# Editing a minibinder against an archaeal glutaredoxin family protein

## The target surface

The binder covers a surface made of loops, part of a helix and the edge of a strand on a glutaredoxin family protein from a Candidatus Woesearchaeota archaeon. This surface runs from a Cys-Pro-Trp-Cys motif, across a loop containing methionine, glycine and isoleucine, to a helical face bearing valines and glutamines.

Target sequence: MIAKKITVYGAVSCPWCVKLKDWLESKKVKFTYVDVAKPENQAKVVEMAQKSGQMGIPVTIIDDDEVIIGFDRDKITKLAGIN

The 94-residue starting binder meets it through an N-terminal loop and helices 1 and 3.

Starting binder sequence: GEEEEFFEEFFDHQDEFFVIVADALINALEKLLARELSEEDRREVREAIREAKKILREFRRELRRKSPKVLRIRRRFRKLYRRILRLLRRFERR

The predicted pose of the binder on its target:
């Protein structure tokens, strides 16, 4: 399995986003966390919306291609190759 | 379909984040107006901004009232949202 690039879009006030972030940390998986509420991330929020076709969080994007909407640990595990 | 049902239920308890993302999309469209656009493209972008701002104002008002109208407004913005994304892609690639 080749290591995948994982980016998670979320917010501190979003409980499911925090749970997803904590879960990935518990798996010791490298990922980037983008806080959508921070003004400096506005361009990244637009990118998230473009790729996911929707405006909700959390969103996980793998290798800038596979888009997972919501708290879906099973799908992330499969697509990111997490053991 | 199932994707549409998930999308609508997902939005039901994500309304405050809907506002954040919508504002980001409007700002991105406003930045397009600073570029050299044809008169027709500029008109299309301005119209999308005007419509999005109107829907977002309505959404904010009904969200404060906890009104059932929020669901209808969200659906209206979803259609416009896809148009906004198409506009942003058109000028990003080119």
């Amino acid at each position: 399995m080749i290591a995948k690039k994982i980016t998670v879009y979320g917010a501190v006030s979003c409980p499911w986003c925090v749970k997803l972030k904590d879960w990935l940390e518990s798996k010791k998986v490298k990922f980037t966390y983008v806080d959508v509420a921070k003004p400096e991330n506005q361009a990244k929020v637009v990118e998230m919306a473009q790729k996911s076709g929707q405006m909700g969080i959390p969103v996980t994007i793998i290798d800038d291609d596979e888009v997972i909407i919501g708290f879906d640990r099973d799908k992330i595990t499969k697509l990111a190759g997490i053991n | 379909g199932e994707e549409e049902e998930f999308f609508e239920e997902f939005f039901d308890h994500q309304d405050e984040f809907f506002v954040i993302v919508a504002d980001a999309l409007i700002n991105a469209l406003e930045k397009l107006l600073a570029r050299e656009l044809s008169e027709e493209d500029r008109r299309e972008v301005r119209e999308a901004i005007r419509e999005a701002k109107k829907i977002l104002r309505e959404f904010r008002r009904e969200l404060r009232r906890k009104s059932p109208k929020v669901l209808r407004i969200r659906r209206r913005f979803r259609k416009l949202y896809r148009r906004i994304l198409r506009l942003l892609r058109r000028f990003e690639r080119r």

All structures and binding outcomes here are computer predictions, not measurements. Each round edits the best design so far, called the baseline, and is compared with it. Only edits predicted to be beneficial are carried forward.

## Helices 1 and 3 at the central patch

Round 1 makes Phe17Ile and Val21Ile in binder helix 1. Phe17 lies against target Ala11, Cys14 and Ile57, and Val21 against target Val45 and Met55. The pair is predicted to be beneficial and enters the baseline. Ile17 sits on target Gly56 and Ile57, while Ile21 adds target Met48 to the valine's partners. Trading a ring for a compact branched chain while lengthening its neighbor may fit this nonpolar patch better, although neither edit can be credited alone.

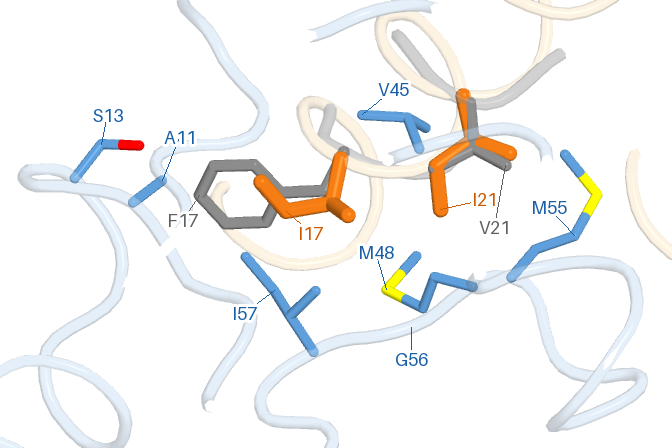
Phe17Ile and Val21Ile near target Val45, Met48, Met55, Gly56 and Ile57, with old side chains gray, new ones orange and target residues blue. Throughout, dashed lines are the polar contacts of just the one model drawn; the discussion ignores those that don't recur across predictions.

Round 2 combines Leu25Phe in helix 1 with Phe77Arg in helix 3, replacing residues that touch target Val46 and Met55, respectively. The predicted effect is deleterious. Phe25 spreads over target Val46, Ala49 and Met55, but Arg77 finds no lasting partner. A charged side chain is probably a poor substitute for a ring against methionine, though crowding by Phe25 could also contribute.

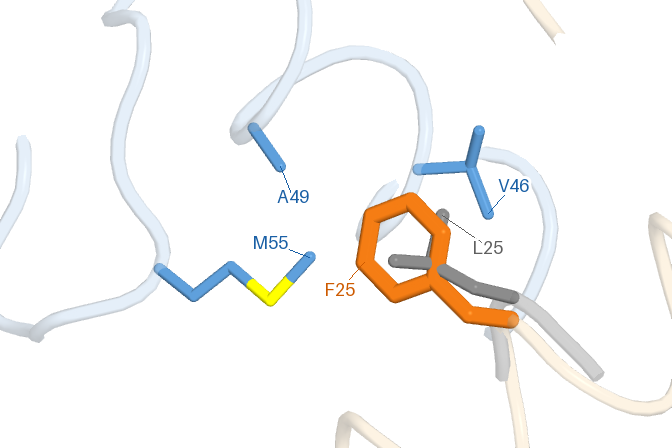
Leu25Phe beside target Val46, Ala49 and Met55.

In round 3, Val19Ala shortens a helix 1 residue that has no regular contact with the target. The edit is predicted to be neutral. Alanine also stays clear of the interface, and it suits a helix well.

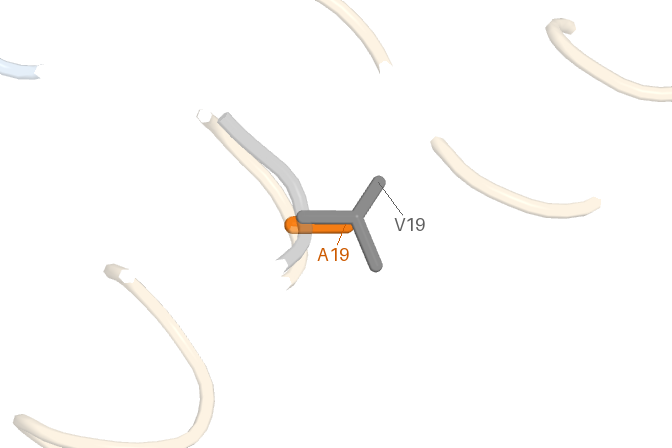
Val19Ala, with no target residue near enough to draw.

Round 4 pairs Glu16Arg, at a helix 1 residue that grazes target Ser13, with Leu85Phe, at a helix 3 residue resting on target Ala49 and Gln50. Together they are predicted to be deleterious. Arg16 loses touch with the target, whereas Phe85 keeps the leucine's partners and adds target Gly53. Binder Ala24 also parts from target Val45. Either the charge reversal or the bulkier ring could be responsible.

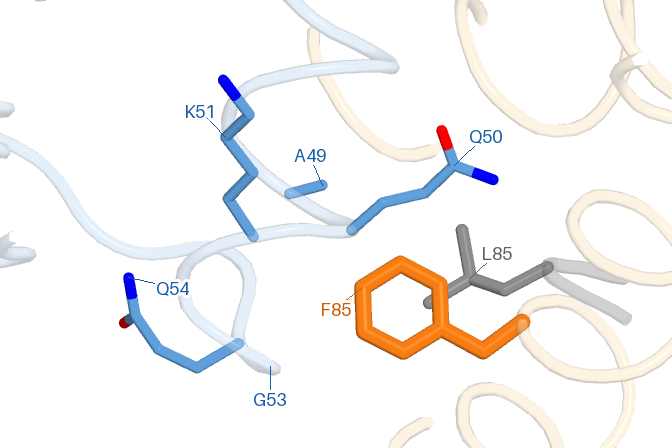
Leu85Phe near target Ala49, Gln50 and Gly53.

Round 5 introduces Ile17Leu and Ile21Val. Ile17 contacts target Gly56 and Ile57, and Ile21 contacts target Val45, Met48 and Met55. This combination is predicted to be deleterious. Leu17 retains only target Ile57, and Val21 no longer reaches target Met48. All these side chains are hydrophobic, so shape and reach are the likely issue.

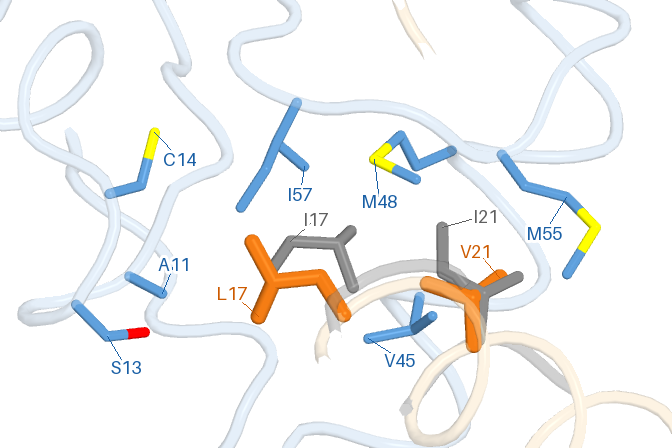
Ile17Leu and Ile21Val near target Val45, Met48, Met55 and Ile57.

Phe18Tyr, in round 6, adds a hydroxyl to a helix 1 ring that lies on target Met55. The prediction is neutral. Tyr18 keeps that contact, suggesting that there is room for the hydroxyl. Binder Ile21 loses target Met48 here too, so that contact alone is a poor guide to the outcome.

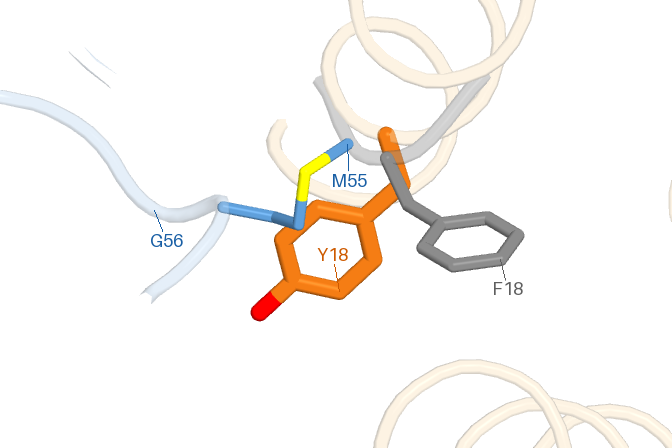
Phe18Tyr beside target Met55 and Gly56.

Round 7 makes Ala24Lys and Ala28Leu in helix 1. Ala24 faces target Gln42 and Val45, and Ala28 brushes target Val46. The edits are predicted to be strongly deleterious. The complex cannot be modelled reliably, so no new contacts can be assigned. Larger side chains may prevent the binder and target helices from approaching closely.

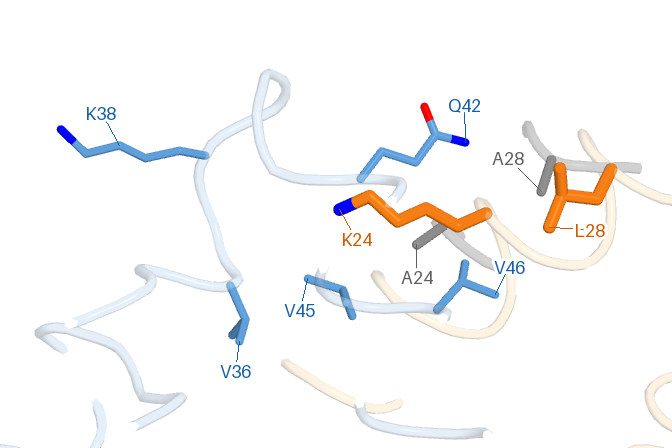
Ala24Lys and Ala28Leu near target Gln42, Val45 and Val46.

## The N-terminal loop and the helical contacts

Round 8 joins Phe10Tyr in the binder's loop to Leu85Phe. Phe10 leans on target Trp16, and Leu85 on target Ala49 and Gln50. Their combined effect is predicted to be neutral. Tyr10 moves to target Gly56 and Ile57, hydrogen bonding to the latter's backbone, while binder Glu9 takes up the contact with target Trp16. Phe85 again adds target Gly53. Its apparent tolerance here casts suspicion on Glu16Arg in round 4, unless Tyr10 is offsetting a cost.

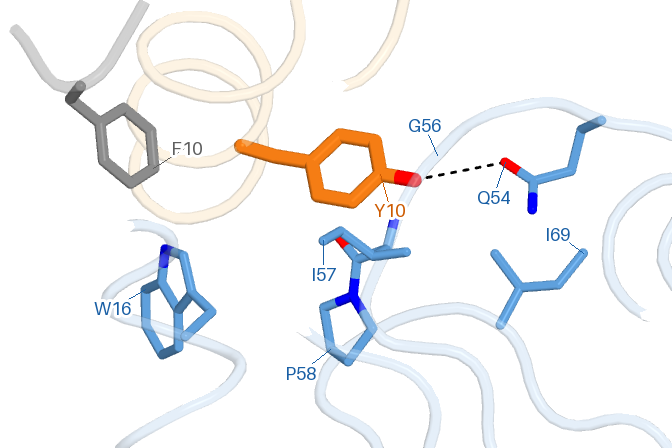
Phe10Tyr near target Trp16, Gly56 and Ile57, with the old binder overlaid on the new pose.

Round 9 tests Ala22Glu, at a helix 1 position off the interface, with Arg89Lys, at a helix 3 position in marginal contact with target Gln50. A neutral effect is predicted. Glu22 acquires no partner, and Lys89 preserves both the positive charge and the faint contact, so little changes at either site.

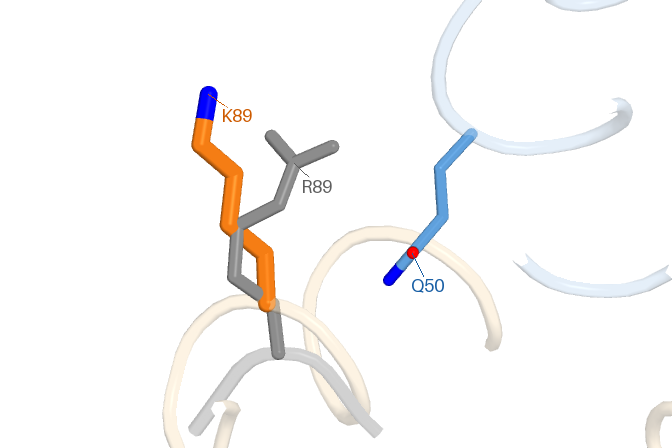
Arg89Lys beside target Gln50.

In round 10, Ala28Asp alone replaces the small residue that skims target Val46. It is predicted to be strongly deleterious. Asp28 presses against that valine, and binder Ala24 loses target Val45. A carboxylate beside a nonpolar side chain probably gives up water without gaining a polar partner, and its extra bulk may also push the helices apart.

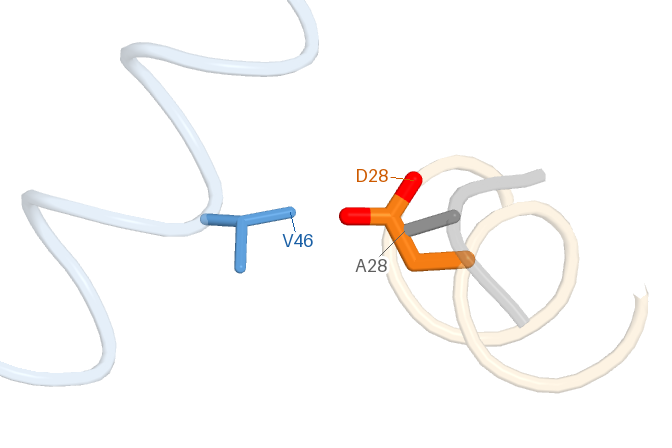
Ala28Asp beside target Val46.

Round 11 combines Glu16Pro with Phe77Arg. Glu16 lightly touches target Ser13, and Phe77 rests against target Met55. The pair is predicted to be deleterious. Neither replacement holds a target contact. Arg77 is shared with round 2, which supports a role for the lost ring, but proline could also disturb the beginning of helix 1.

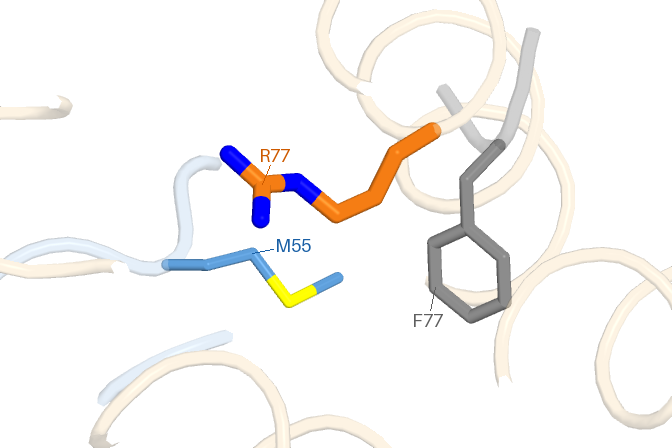
Phe77Arg beside target Met55.

Round 12 makes the single edit Ala24Gln, opposite target Gln42 and Val45. The edit is deleterious in the prediction. Gln24 stays on target Val45 and forms hydrogen bonds to the backbone of target Val36 and Lys38, but binder Asn27 loses its hydrogen bond to target Gln42. The new bonds apparently do not repay the disruption. Like round 7, this suggests that position 24 suits a small residue.

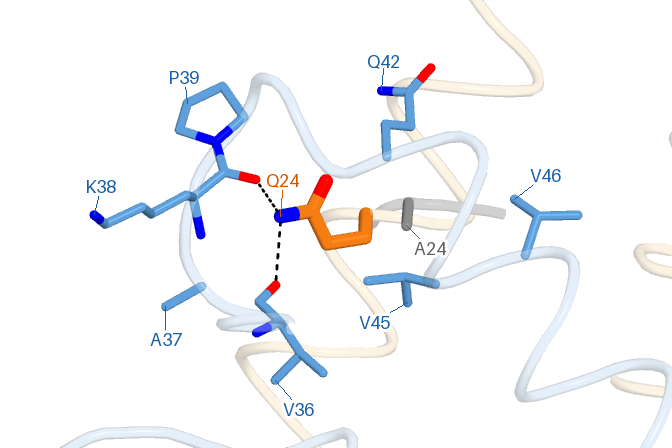
Ala24Gln near target Val36, Lys38, Gln42 and Val45.

Round 13 brings together Glu16His and Ile17Leu, whose original side chains lie at the edge of target Ser13 and on target Gly56 and Ile57, respectively. The predicted outcome is deleterious. His16 makes no persistent contact, and Leu17 again gives up target Gly56. Isoleucine's branching close to the backbone may fit better here, although leucine has not been tested alone.

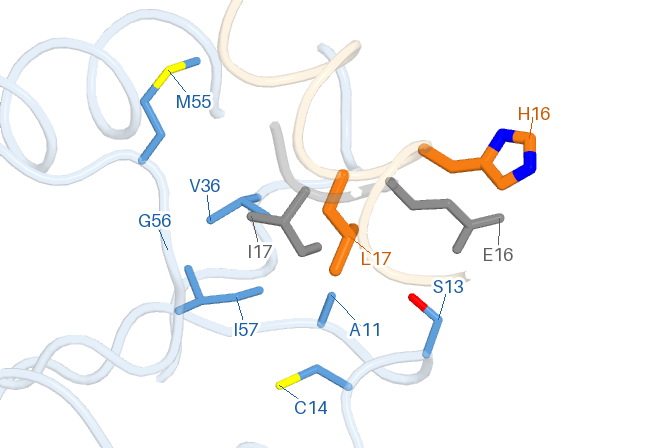
Glu16His and Ile17Leu near target Ser13, Gly56 and Ile57.

## The cysteine motif, the Met55 loop and outlying positions

Round 14 makes Gln14Leu in the binder's loop and Lys54Arg in its helix 2. Neither original residue consistently touches the target in the baseline. The edits are predicted to be beneficial, and both are carried forward. Leu14 settles against target Ser13, and nearby binder Phe11 gains contacts with target Gln54, Ile57 and Ile69. Arg54 remains off the interface. A better-seated loop is a plausible explanation, but the edits are not separated.

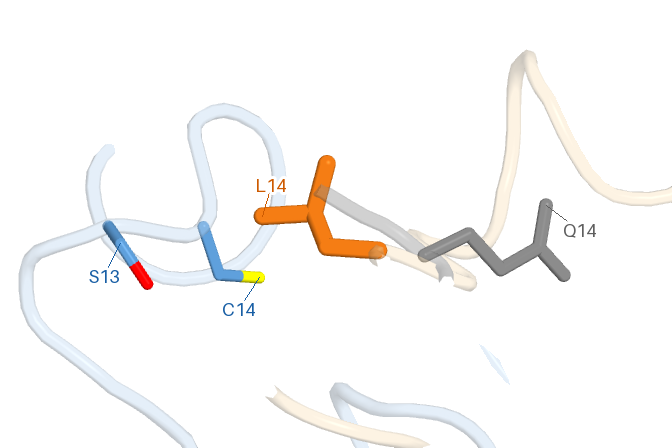
Gln14Leu beside target Ser13 and Cys14.

Round 15 pairs Asp12Leu with Glu16Ser. Binder Asp12 lies against target Cys14 and Trp16, hydrogen bonds to the Trp16 backbone, and shares a main-chain hydrogen bond with target Ile57. Glu16 only grazes target Ser13. This pair is predicted to be deleterious. Ser16 keeps the slight contact, but Leu12 loses all the aspartate's interactions, and binder Phe11 leaves target Gln54, Gly56 and Ile57. Asp12 probably anchors the loop, since a carboxylate can accept backbone hydrogen bonds and leucine's side chain cannot.

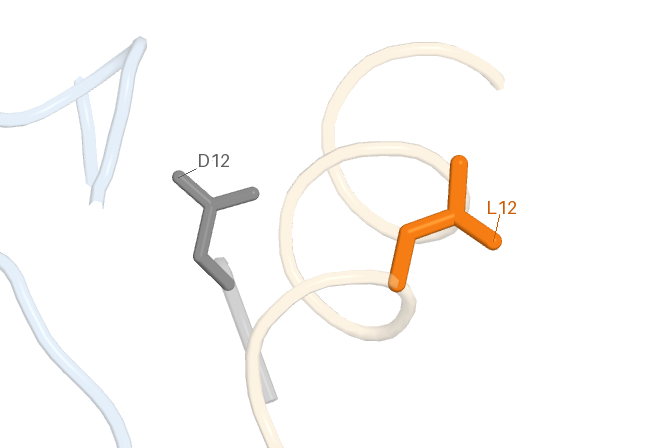
Asp12Leu, with the old binder overlaid on the new pose and no target residue near enough to draw.

In round 16, Tyr81Leu replaces a helix 3 residue that covers target Ala49, Gly53, Gln54 and Met55 and hydrogen bonds to the Gln54 backbone. The edit is predicted to be beneficial and joins the baseline. The binder shifts, leaving Leu81 on target Gln54 and Met55, while binder Phe11 loses target Gln54, Gly56 and Ile57. These reduced contacts do not explain the gain. The smaller side chain may let the binder seat more comfortably.

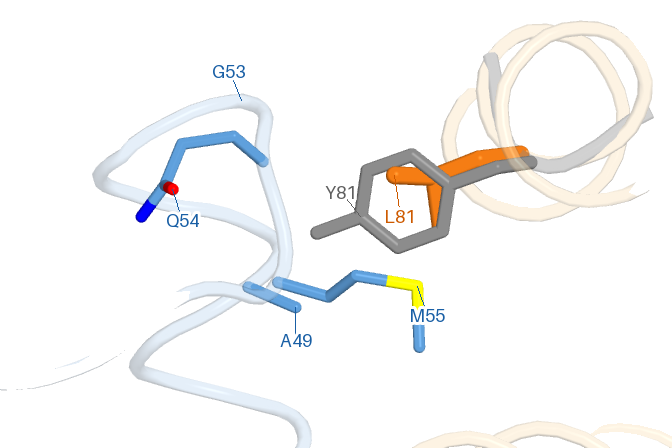
Tyr81Leu near target Ala49, Gly53, Gln54 and Met55.

Round 17 makes Glu51Arg in helix 2 and Leu87Val in helix 3, both at residues that do not engage the target. They are predicted to be neutral. The replacements also stay outside the interface, which probably explains why even a charge reversal matters little.

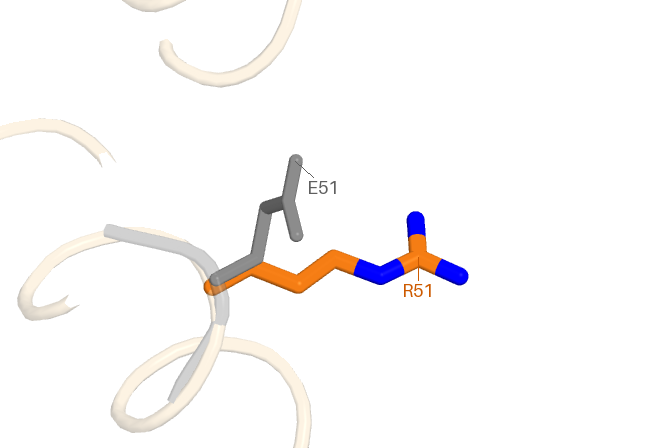
Glu51Arg, with no target residue within drawing range.

Round 18 tries Glu51Arg with Lys79Arg in helix 3, again changing residues without target partners. The prediction is likewise neutral. Neither arginine reaches the target, consistent with a tolerant outer surface.

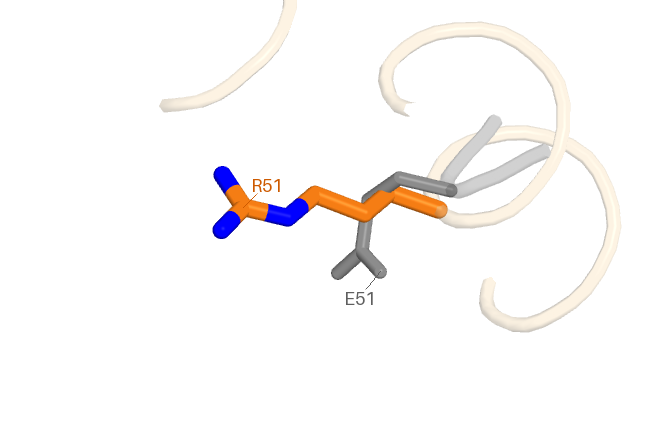
Glu51Arg, with no target residue close enough to appear.

Round 19 combines Phe11Val with Arg89Lys. Binder Phe11 now has no stable target contact, and Arg89 only brushes target Gln50. The pair is predicted to be beneficial and is retained. Val11 nestles against target Gly56 and Ile69. Binder Phe10 gains side-chain contact and a main-chain hydrogen bond with target Phe71, and binder Asp12 gains target Cys14. Lys89 remains marginal and was part of a neutral pair in round 9, so the likelier cause is the smaller valine letting the loop lie closer.

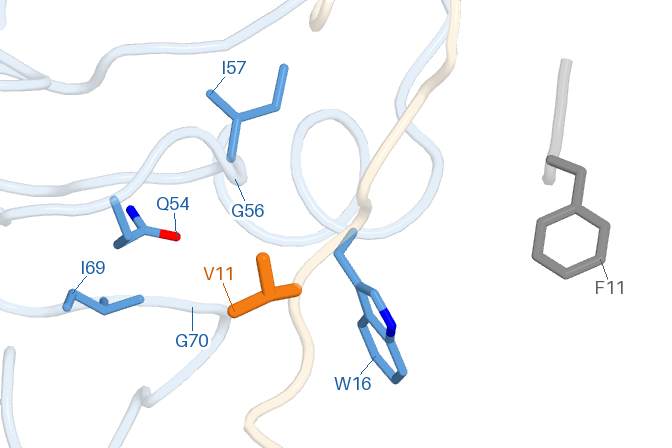
Phe11Val near target Gly56, Ile69 and Gly70, with the old binder overlaid on the new pose.

## The complete interface

The best design overall carries Phe11Val, Gln14Leu, Phe17Ile, Val21Ile, Lys54Arg, Tyr81Leu and Arg89Lys. It is predicted to bind far better than the starting design, and its interface is modelled with confidence.

Final binder sequence: GEEEEFFEEFVDHLDEIFVIIADALINALEKLLARELSEEDRREVREAIREAKRILREFRRELRRKSPKVLRIRRRFRKLLRRILRLLKRFERR

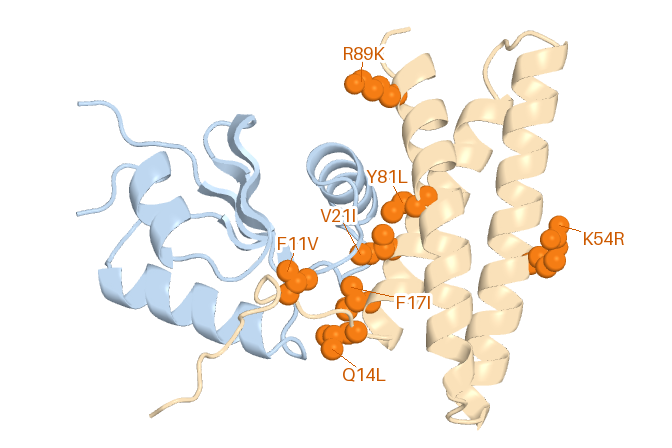
The final complex, with the target pale blue, the binder pale orange and side chains that differ from the start shown as orange spheres.

The predictions favor a well-fitted nonpolar cover for target Met55, supplied by binder Phe18, Ile21, Phe77 and Leu81, with Ile17 beside target Ile57. Tyrosine is tolerated at binder position 18, but leucine is preferred to it at 81. Along the target helix, they favor small residues at binder positions 24 and 28, with Leu25 on target Val46, Asn27 hydrogen bonded to target Gln42, and Leu85 over target Ala49 and Gln50.

In the binder's loop, the favored arrangement places Phe10 against target Trp16 and Phe71, compact Val11 against target Ile69, and Leu14 by target Ser13 and Cys14, with Asp12 bonded to the target backbone. Binder Glu16 ends up hydrogen bonded to target Ser13 and appears worth keeping, although it is only ever replaced alongside another edit.

The predictions argue most clearly against aspartate at binder position 28 and longer side chains at 24. On the weaker evidence of paired edits, they also disfavor arginine at 77 and leucine at 12 or 17. Additional contacts or hydrogen bonds do not by themselves improve predicted binding when the side chain making them fits poorly.